The starting design is a nanobody that sits with its CDR2 and CDR3 loops against a bacterial DUF2171 domain-containing protein. All structures and binding effects described here are model predictions, not experimental findings.

Here is the target: MINANQIKPNTPVVCSDNGQFAVVDHMEGTDTIKLNKDEKGTHHYIPLSWVKTVDDKVHIDRPGDQAMREWTTSPSSTAKRSS

And here is the starting nanobody: EVQLVESGGGLVQPGGSLRLSCAASGRTDSIKETAWYRQAPGKGRELVAGINKYLFTDYADSVKGRFTISRDNAKNTLYLQMNSLRPEDTAVYYCAAATRFGSSDGWGSAAGMDYWGQGTLVTVSS

Computed backbone of the complex, before any changes:
Amino acid sequence: MINANQIKPNTPVVCSDNGQFAVVDHMEGTDTIKLNKDEKGTHHYIPLSWVKTVDDKVHIDRPGDQAMREWTTSPSSTAKRSS
Amino acid sequence: EVQLVESGGGLVQPGGSLRLSCAASGRTDSIKETAWYRQAPGKGRELVAGINKYLFTDYADSVKGRFTISRDNAKNTLYLQMNSLRPEDTAVYYCAAATRFGSSDGWGSAAGMDYWGQGTLVTVSS
Repeated sequence: MINANQIKPNTPVVCSDNGQFAVVDHMEGTDTIKLNKDEKGTHHYIPLSWVKTVDDKVHIDRPGDQAMREWTTSPSSTAKRSS
Repeated sequence: EVQLVESGGGLVQPGGSLRLSCAASGRTDSIKETAWYRQAPGKGRELVAGINKYLFTDYADSVKGRFTISRDNAKNTLYLQMNSLRPEDTAVYYCAAATRFGSSDGWGSAAGMDYWGQGTLVTVSS
């Protein structure tokens, strides 16, 4: 339902409760979102399959605590642990 | 209902450091966002730094690299560590909290905050 081309750089990424936990850096391929560096300089990755809707924000289907337990530092890892 | 009480303000020399504290009490489990704002004489209230329950932080450009926001959840206390202070940092500093995630544009709007402290004065002067 959500296409990779809907995910634009610098878009806020918000959890199911609307809390922001990240900003989009860019799509990594067709199925993985690379997030901008956090304060530690680390890029994290989440799968596109987490995205519920896209408007001026990318809305994911899970709370931020869960997202930050499940996100990865490598794009290949997200395909194995999403859903 | 949430009460916020700031402390730690005072007079400090340029280049000095100061640590502000904001003790929260009441229904603190409902807080989604906390932030420090400041207001210099004759100016509007501006965001200094924010931190939400997911630990996403934002800082005003004028304080990046000098100020650090943090929280101690066991003590329900928000901190602002202010280093390399300058005279333009002189202001009343306010602690604020929101029970909703409101601002997708960052932390620029005070209107989204539900609770405010009384403020603590920081003066940076030789």

CDR2 supplies most of the contact. Its Y54 lies between the target's strand residues C15, G19 and F21 and helix residues G64, D65 and M68. Binder F56 covers the target strand from Q20 to V23, and binder N52 hydrogen-bonds to the backbone of target Q20. From CDR3, F101 and S104 also reach the surface. Every mutation we discuss is in the binder and is made on the best design so far.

We begin with F101S, replacing a ring that rests on target D17, N18 and G19. Predicted binding is reduced, and the nanobody has no dependable placement. Serine is probably too small to cover the same patch.

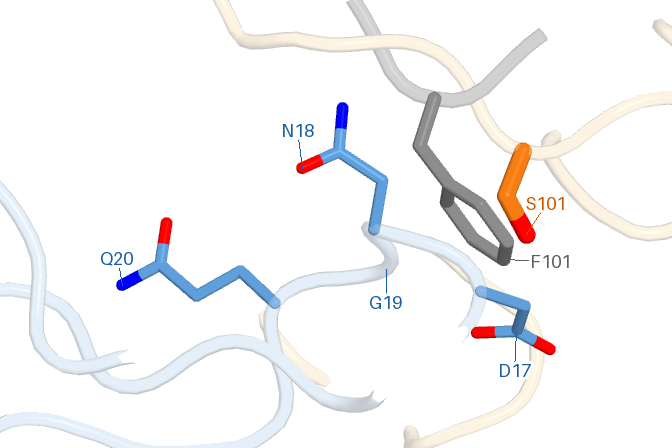
F101S near target D17, N18, G19 and Q20, with the old side chain gray, the new one orange and target residues blue. The close-ups each come from a single predicted structure, whose polar contacts are dashed; the text follows the consensus of the predictions, so the two can differ.

Next is T57N+F101N+S104H. Besides the F101 patch, this involves T57, which grazes target E39, and S104, which lies against target K57. The design scores below the start. Binder N57 hydrogen-bonds to target E39 and binder N101 to target D17, while H104 only brushes the target. The new hydrogen bonds may not repay the lost packing, since polar groups must give up bonds to water to form them.

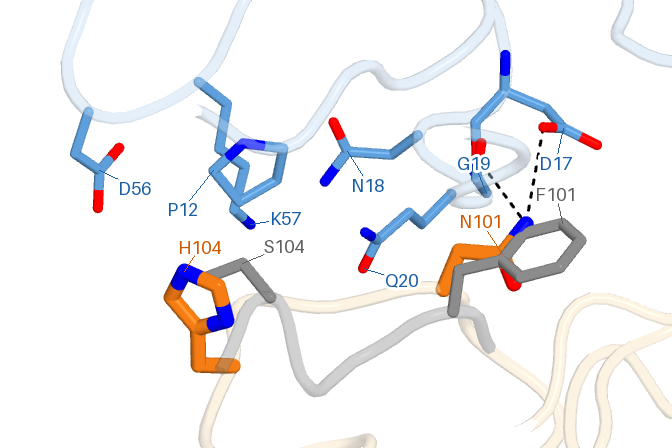
F101N and S104H, with target D17 to Q20, D56 and K57.

Y54R+T57V+F101W changes T57 and F101 again, along with the tyrosine between strand and helix, which hydrogen-bonds to target D17 and the G64 backbone. This design is predicted to bind far worse. No reliable pose emerges, and we cannot divide the blame among the three mutations.

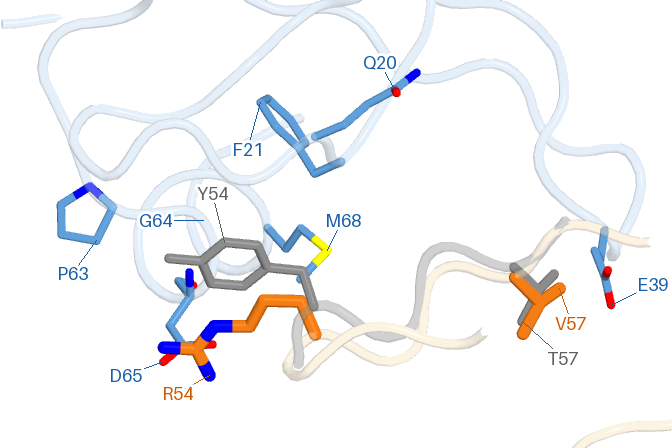
Y54R and T57V overlaid on the earlier pose, with target F21, E39, G64 and M68.

Y54L alone puts a branched hydrocarbon where that ring meets target F21, G64 and M68. Predicted binding is greatly reduced, and the complex is poorly defined. Hydrophobicity by itself seems insufficient; the site may need the ring, its hydroxyl or both.

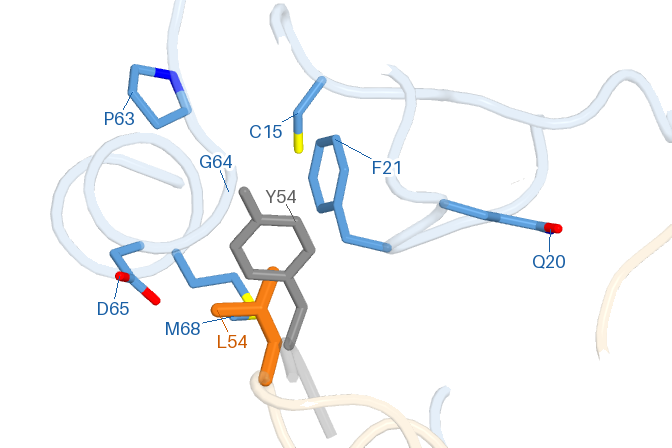
Y54L overlaid on the earlier pose, with target C15, F21, G64 and M68.

Y54F+W107Y removes the hydroxyl that bonds to target D17 and G64, and replaces a CDR3 tryptophan with no lasting target contact. Predicted binding is improved, making this the best design so far. F54 loses those hydrogen bonds but still sits against target G19, F21, G64 and M68, and binder K32 gains a salt bridge to target D17. Y107 stays off the target. Either mutation could be responsible, but the hydroxyl appears dispensable, perhaps because lysine takes over its acidic partner.

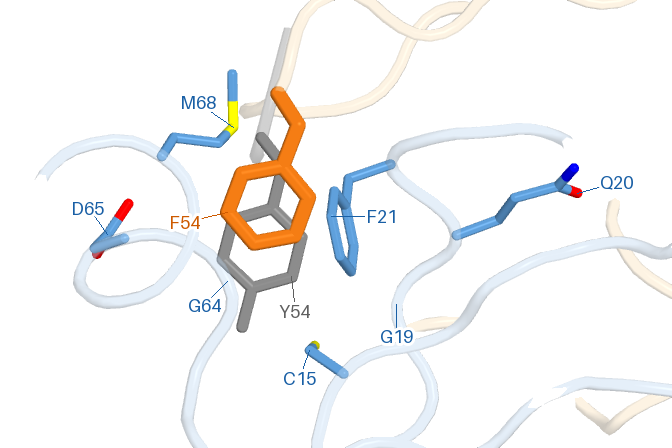
Y54F among target G19, F21, G64 and M68.

Carrying both mutations forward, we come to T34M+D105N, at CDR1 and CDR3 positions that do not consistently touch the target. Predicted binding is essentially unchanged, and the pair is not kept. M34 remains out of contact and N105 only skims target K57, so the interface probably gains little.

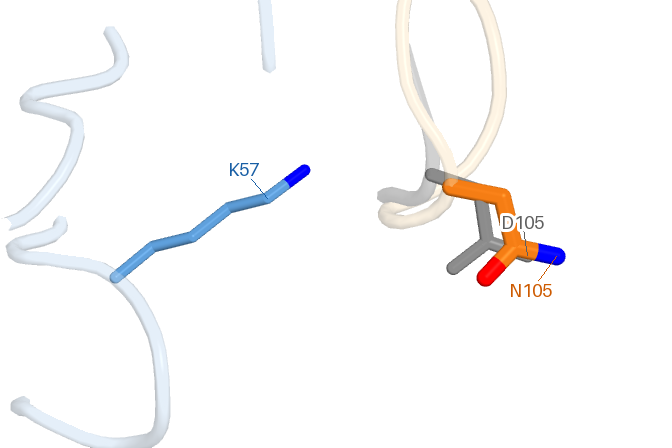
D105N beside target K57.

F54N+F56L replaces both CDR2 rings, one between the target's strand and helix, the other along target Q20 to V23. The result is expected to be a much weaker binder, and its position on the target is uncertain. Losing two broad surfaces is the likely cause, though their separate shares are unknown.

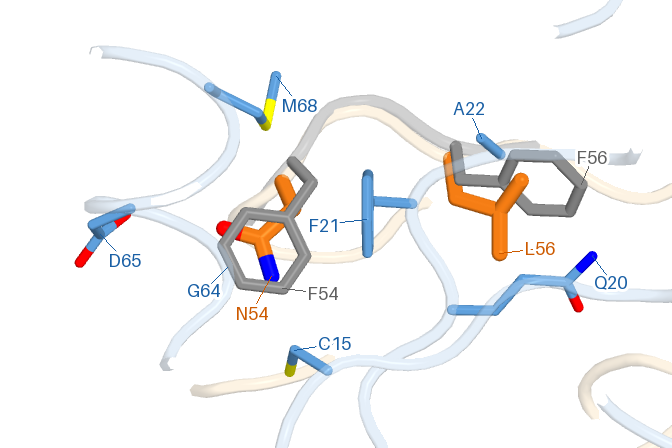
F54N and F56L overlaid on the earlier pose, with target Q20, F21, A22 and M68.

In CDR3, F101V+S104K exchanges the ring on target D17 to G19 and a serine that now just grazes target K57. It scores far below the best design so far, with no convincing pose. Valine may lack the ring's reach, and the added lysine could be repelled by target K57.

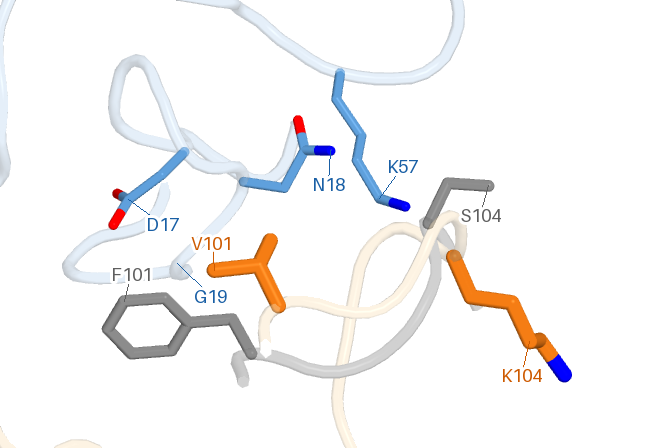
F101V and S104K overlaid on the earlier pose, with target D17, N18, G19 and K57.

F54L+F101Y puts leucine in place of the ring against target F21 and M68, and adds a hydroxyl to the ring over target N18. Predicted binding falls sharply, and no pose can be trusted. Leucine at binder position 54 already fares badly alone, so this says little about tyrosine at 101.

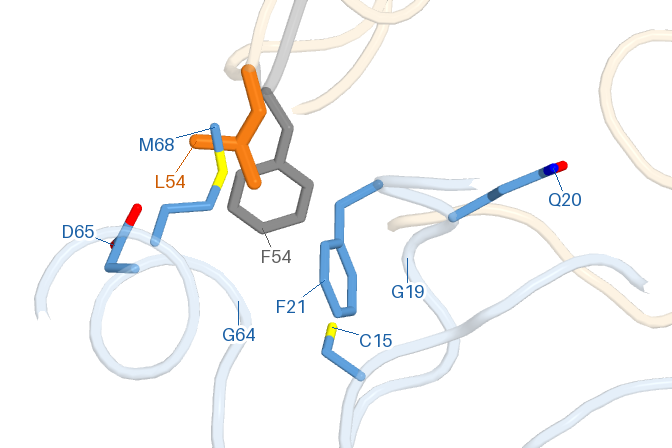
F54L overlaid on the earlier pose, with target G19, F21, G64 and M68.

T57P+G108F+S109G alters one CDR2 and two CDR3 residues, none in regular contact with the target. This design is predicted to bind better, and all three mutations are carried forward. The new residues make no lasting contact either, but binder Y107 now hydrogen-bonds to both the side chain and the backbone of target N18. Proline restricts a backbone and glycine frees it, so the loops may settle differently and bring the tyrosine into reach. We cannot say which mutation matters most.

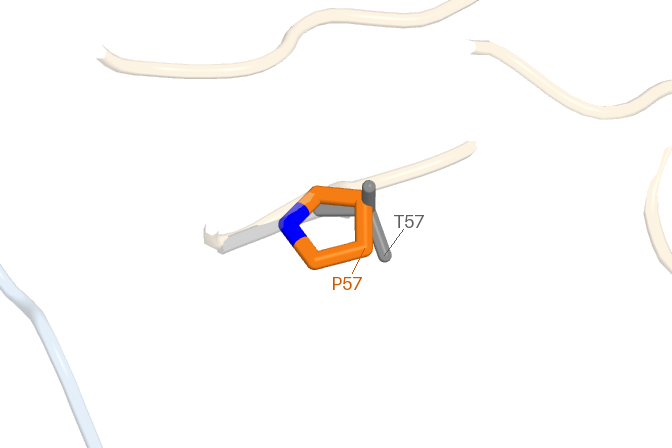
T57P, with no target residue close enough to be drawn.

K32E+F54N+Y107T changes the lysine paired with target D17, the ring between strand and helix, and the tyrosine that touches target N18 and K57. Predicted binding is greatly reduced, leaving no clear complex. Each could contribute: glutamate would face a like charge, and the two smaller side chains would cover less surface.

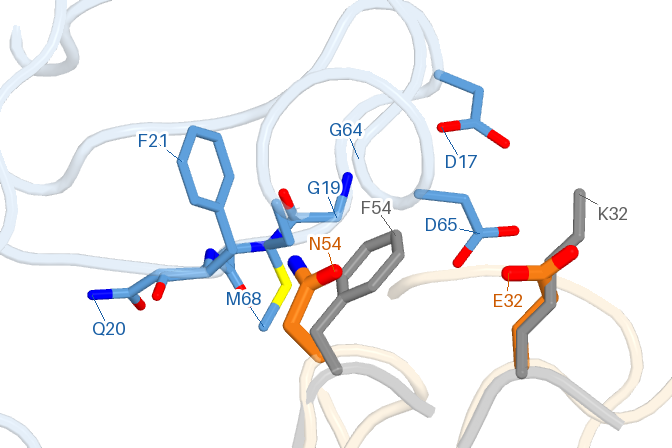
F54N and K32E overlaid on the earlier pose, with target D17, F21, G64 and M68.

F101S returns, removing the ring from target D17, N18 and G19, now with binder Y107 engaged nearby. It scores far below the best design so far. This time we have a pose to inspect, and S101 touches only target N18. That supports the idea that the ring's breadth matters and that Y107 cannot substitute for it.

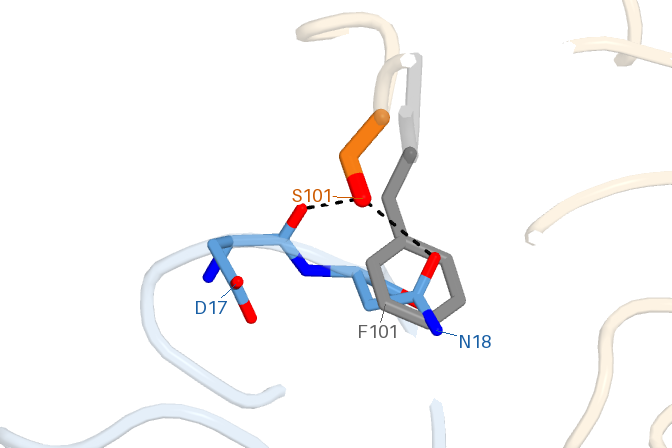
F101S with target D17 and N18, the earlier binder overlaid on the new pose.

T34M+F54Y+A110E restores the hydroxyl to the ring against target F21, G64 and M68, and changes two residues that lack regular contacts. Predicted binding stays about the same, so none is adopted. M34 and E110 remain off the target. Y54 regains its hydrogen bonds to target D17 and G64, but binder K32 loses its salt bridge, and those effects may cancel.

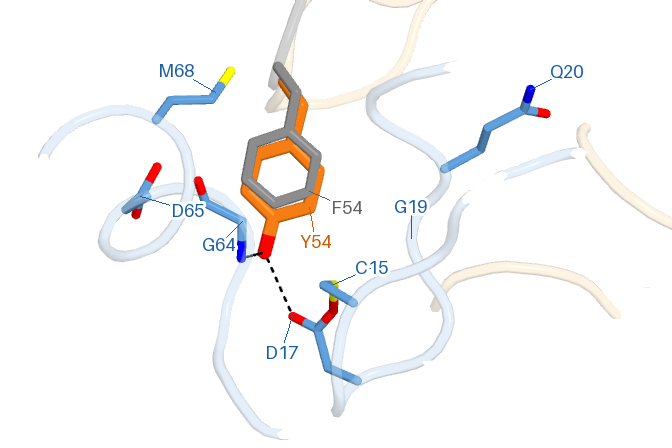
F54Y with target C15, D17, G64 and M68.

F101E+Y107D puts acids in place of the two CDR3 rings that meet target N18. The design is predicted to bind far worse and finds no settled position. Besides giving up aromatic surface, it would bring negative charge near target D17, which may add repulsion.

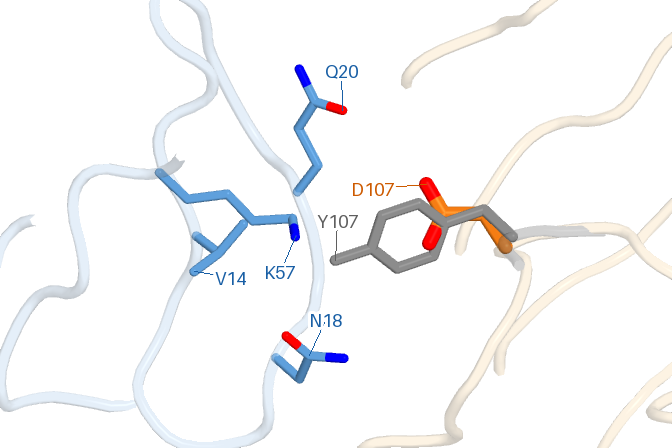
Y107D overlaid on the earlier pose, with target V14, N18, Q20 and K57.

F54I offers isoleucine to the site lined by target C15, G19, F21 and the helix. Predicted binding drops steeply, with no reliable pose. As with leucine, a branched side chain apparently cannot reproduce the fit of a flat ring.

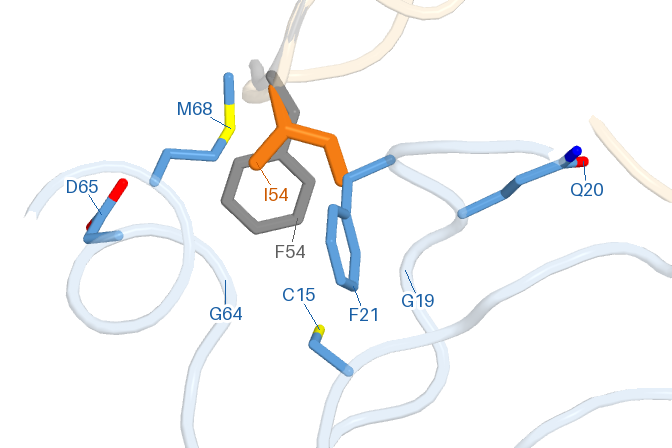
F54I overlaid on the earlier pose, with target C15, G19, F21 and M68.

With F56Q+Y107D, the ring along target Q20 to V23 becomes an amide, and the tyrosine bonded to target N18 becomes an acid. This is expected to be a far weaker binder, and its placement is unresolved. Both loops probably lose useful contact, although neither mutation is tested alone.

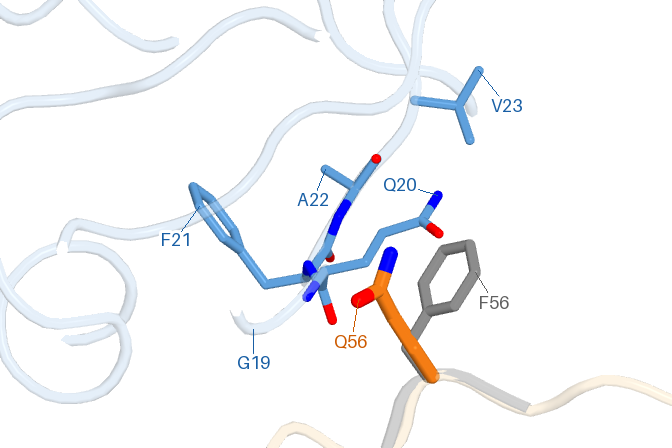
F56Q overlaid on the earlier pose, with target G19 to V23.

Now we see F54Y by itself, adding just a hydroxyl to the ring between the target's strand and helix. Predicted binding is about unchanged, and phenylalanine stays. Once again Y54 hydrogen-bonds to target D17 and the G64 backbone while binder K32 loses its salt bridge. This ties the exchange to the hydroxyl, and suggests that tyrosine and lysine are alternative partners of similar value for target D17.

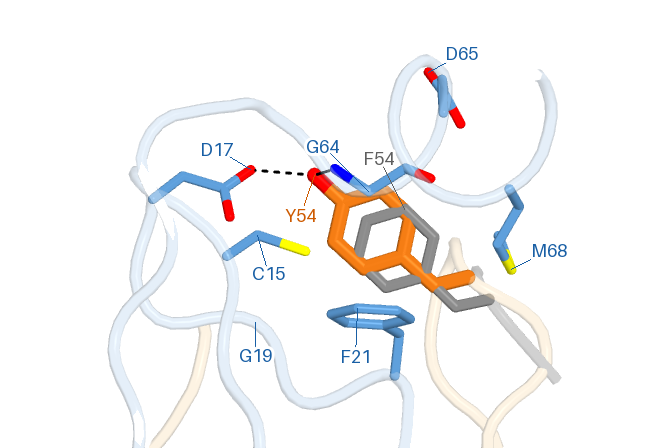
F54Y with target D17, F21, G64 and M68.

N52L+F101R replaces the asparagine bonded to the backbone of target Q20 and the ring over target D17 to G19. It scores far below the best design so far, without a dependable pose. Leucine's side chain cannot make that hydrogen bond, and flexible arginine may cover the patch poorly despite the nearby acid. Either could account for the loss.

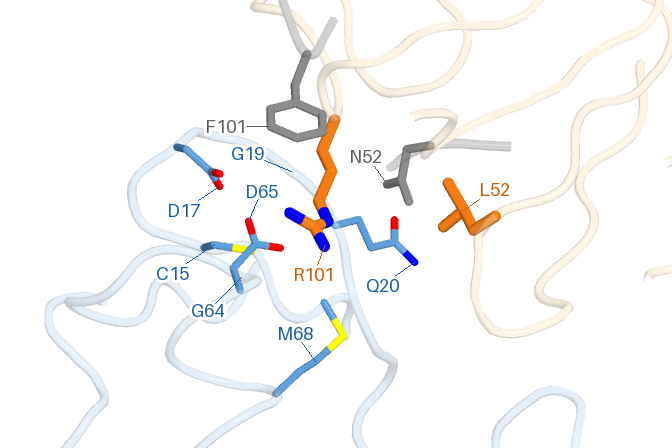
F101R and N52L, with target D17, G19, Q20 and D65.

L55G removes a side chain that lies between the two CDR2 rings in sequence and has no persistent target contact. Predicted binding is improved, and the mutation is kept. G55 makes no regular contact either, and binder F54 actually loses its packing against target C15 and G19, so the contacts do not explain the gain. Glycine might let the loop turn with less strain.

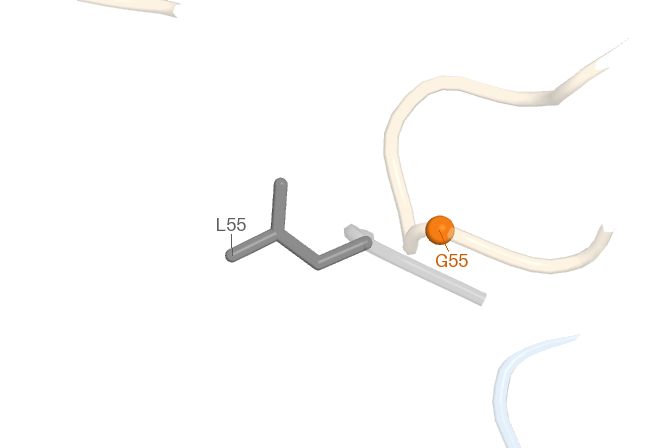
L55G, with no target residue near enough to be shown.

That gives us the best design overall, Y54F+L55G+T57P+W107Y+G108F+S109G. It is predicted to bind far better than the start, with moderate confidence in the modelled interface.

Here is its sequence: EVQLVESGGGLVQPGGSLRLSCAASGRTDSIKETAWYRQAPGKGRELVAGINKFGFPDYADSVKGRFTISRDNAKNTLYLQMNSLRPEDTAVYYCAAATRFGSSDGYFGAAGMDYWGQGTLVTVSS

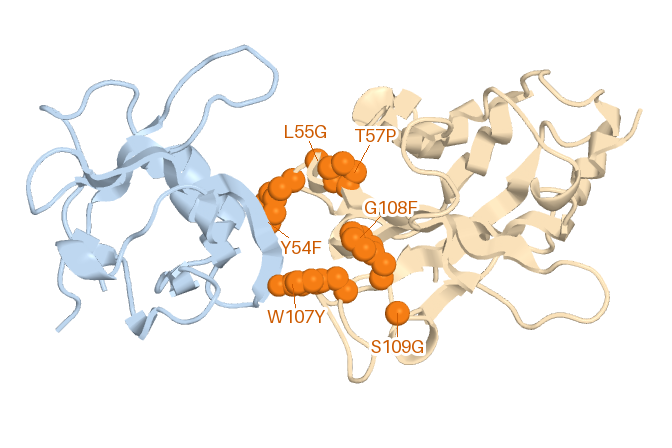
The whole final complex, with the target pale blue, the binder pale orange and side chains that differ from the start as orange spheres.

So what does this target want from a binder? The predictions favor aromatic rings spread over its strands and the neighboring helix. The clearest cases are binder position 54, where phenylalanine or tyrosine sits against target F21, G64 and M68, and position 101, where phenylalanine covers target D17 to G19. Binder F56 along target Q20 to A22 and binder Y107 bonded to target N18 also look worth keeping, though they are changed only in combinations.

Around those rings, the final model places matched polar partners: binder N52 bonds to the backbone of target Q20, while binder K32 and K53 form salt bridges with target D17 and D65, respectively. The predictions also favor glycine at binder position 55 and, as a group, P57, F108 and G109, possibly for the loop shapes they allow. They argue against branched aliphatic residues at 54, small residues at 101, and combinations that trade the contacting rings for polar side chains or bring acids toward target D17.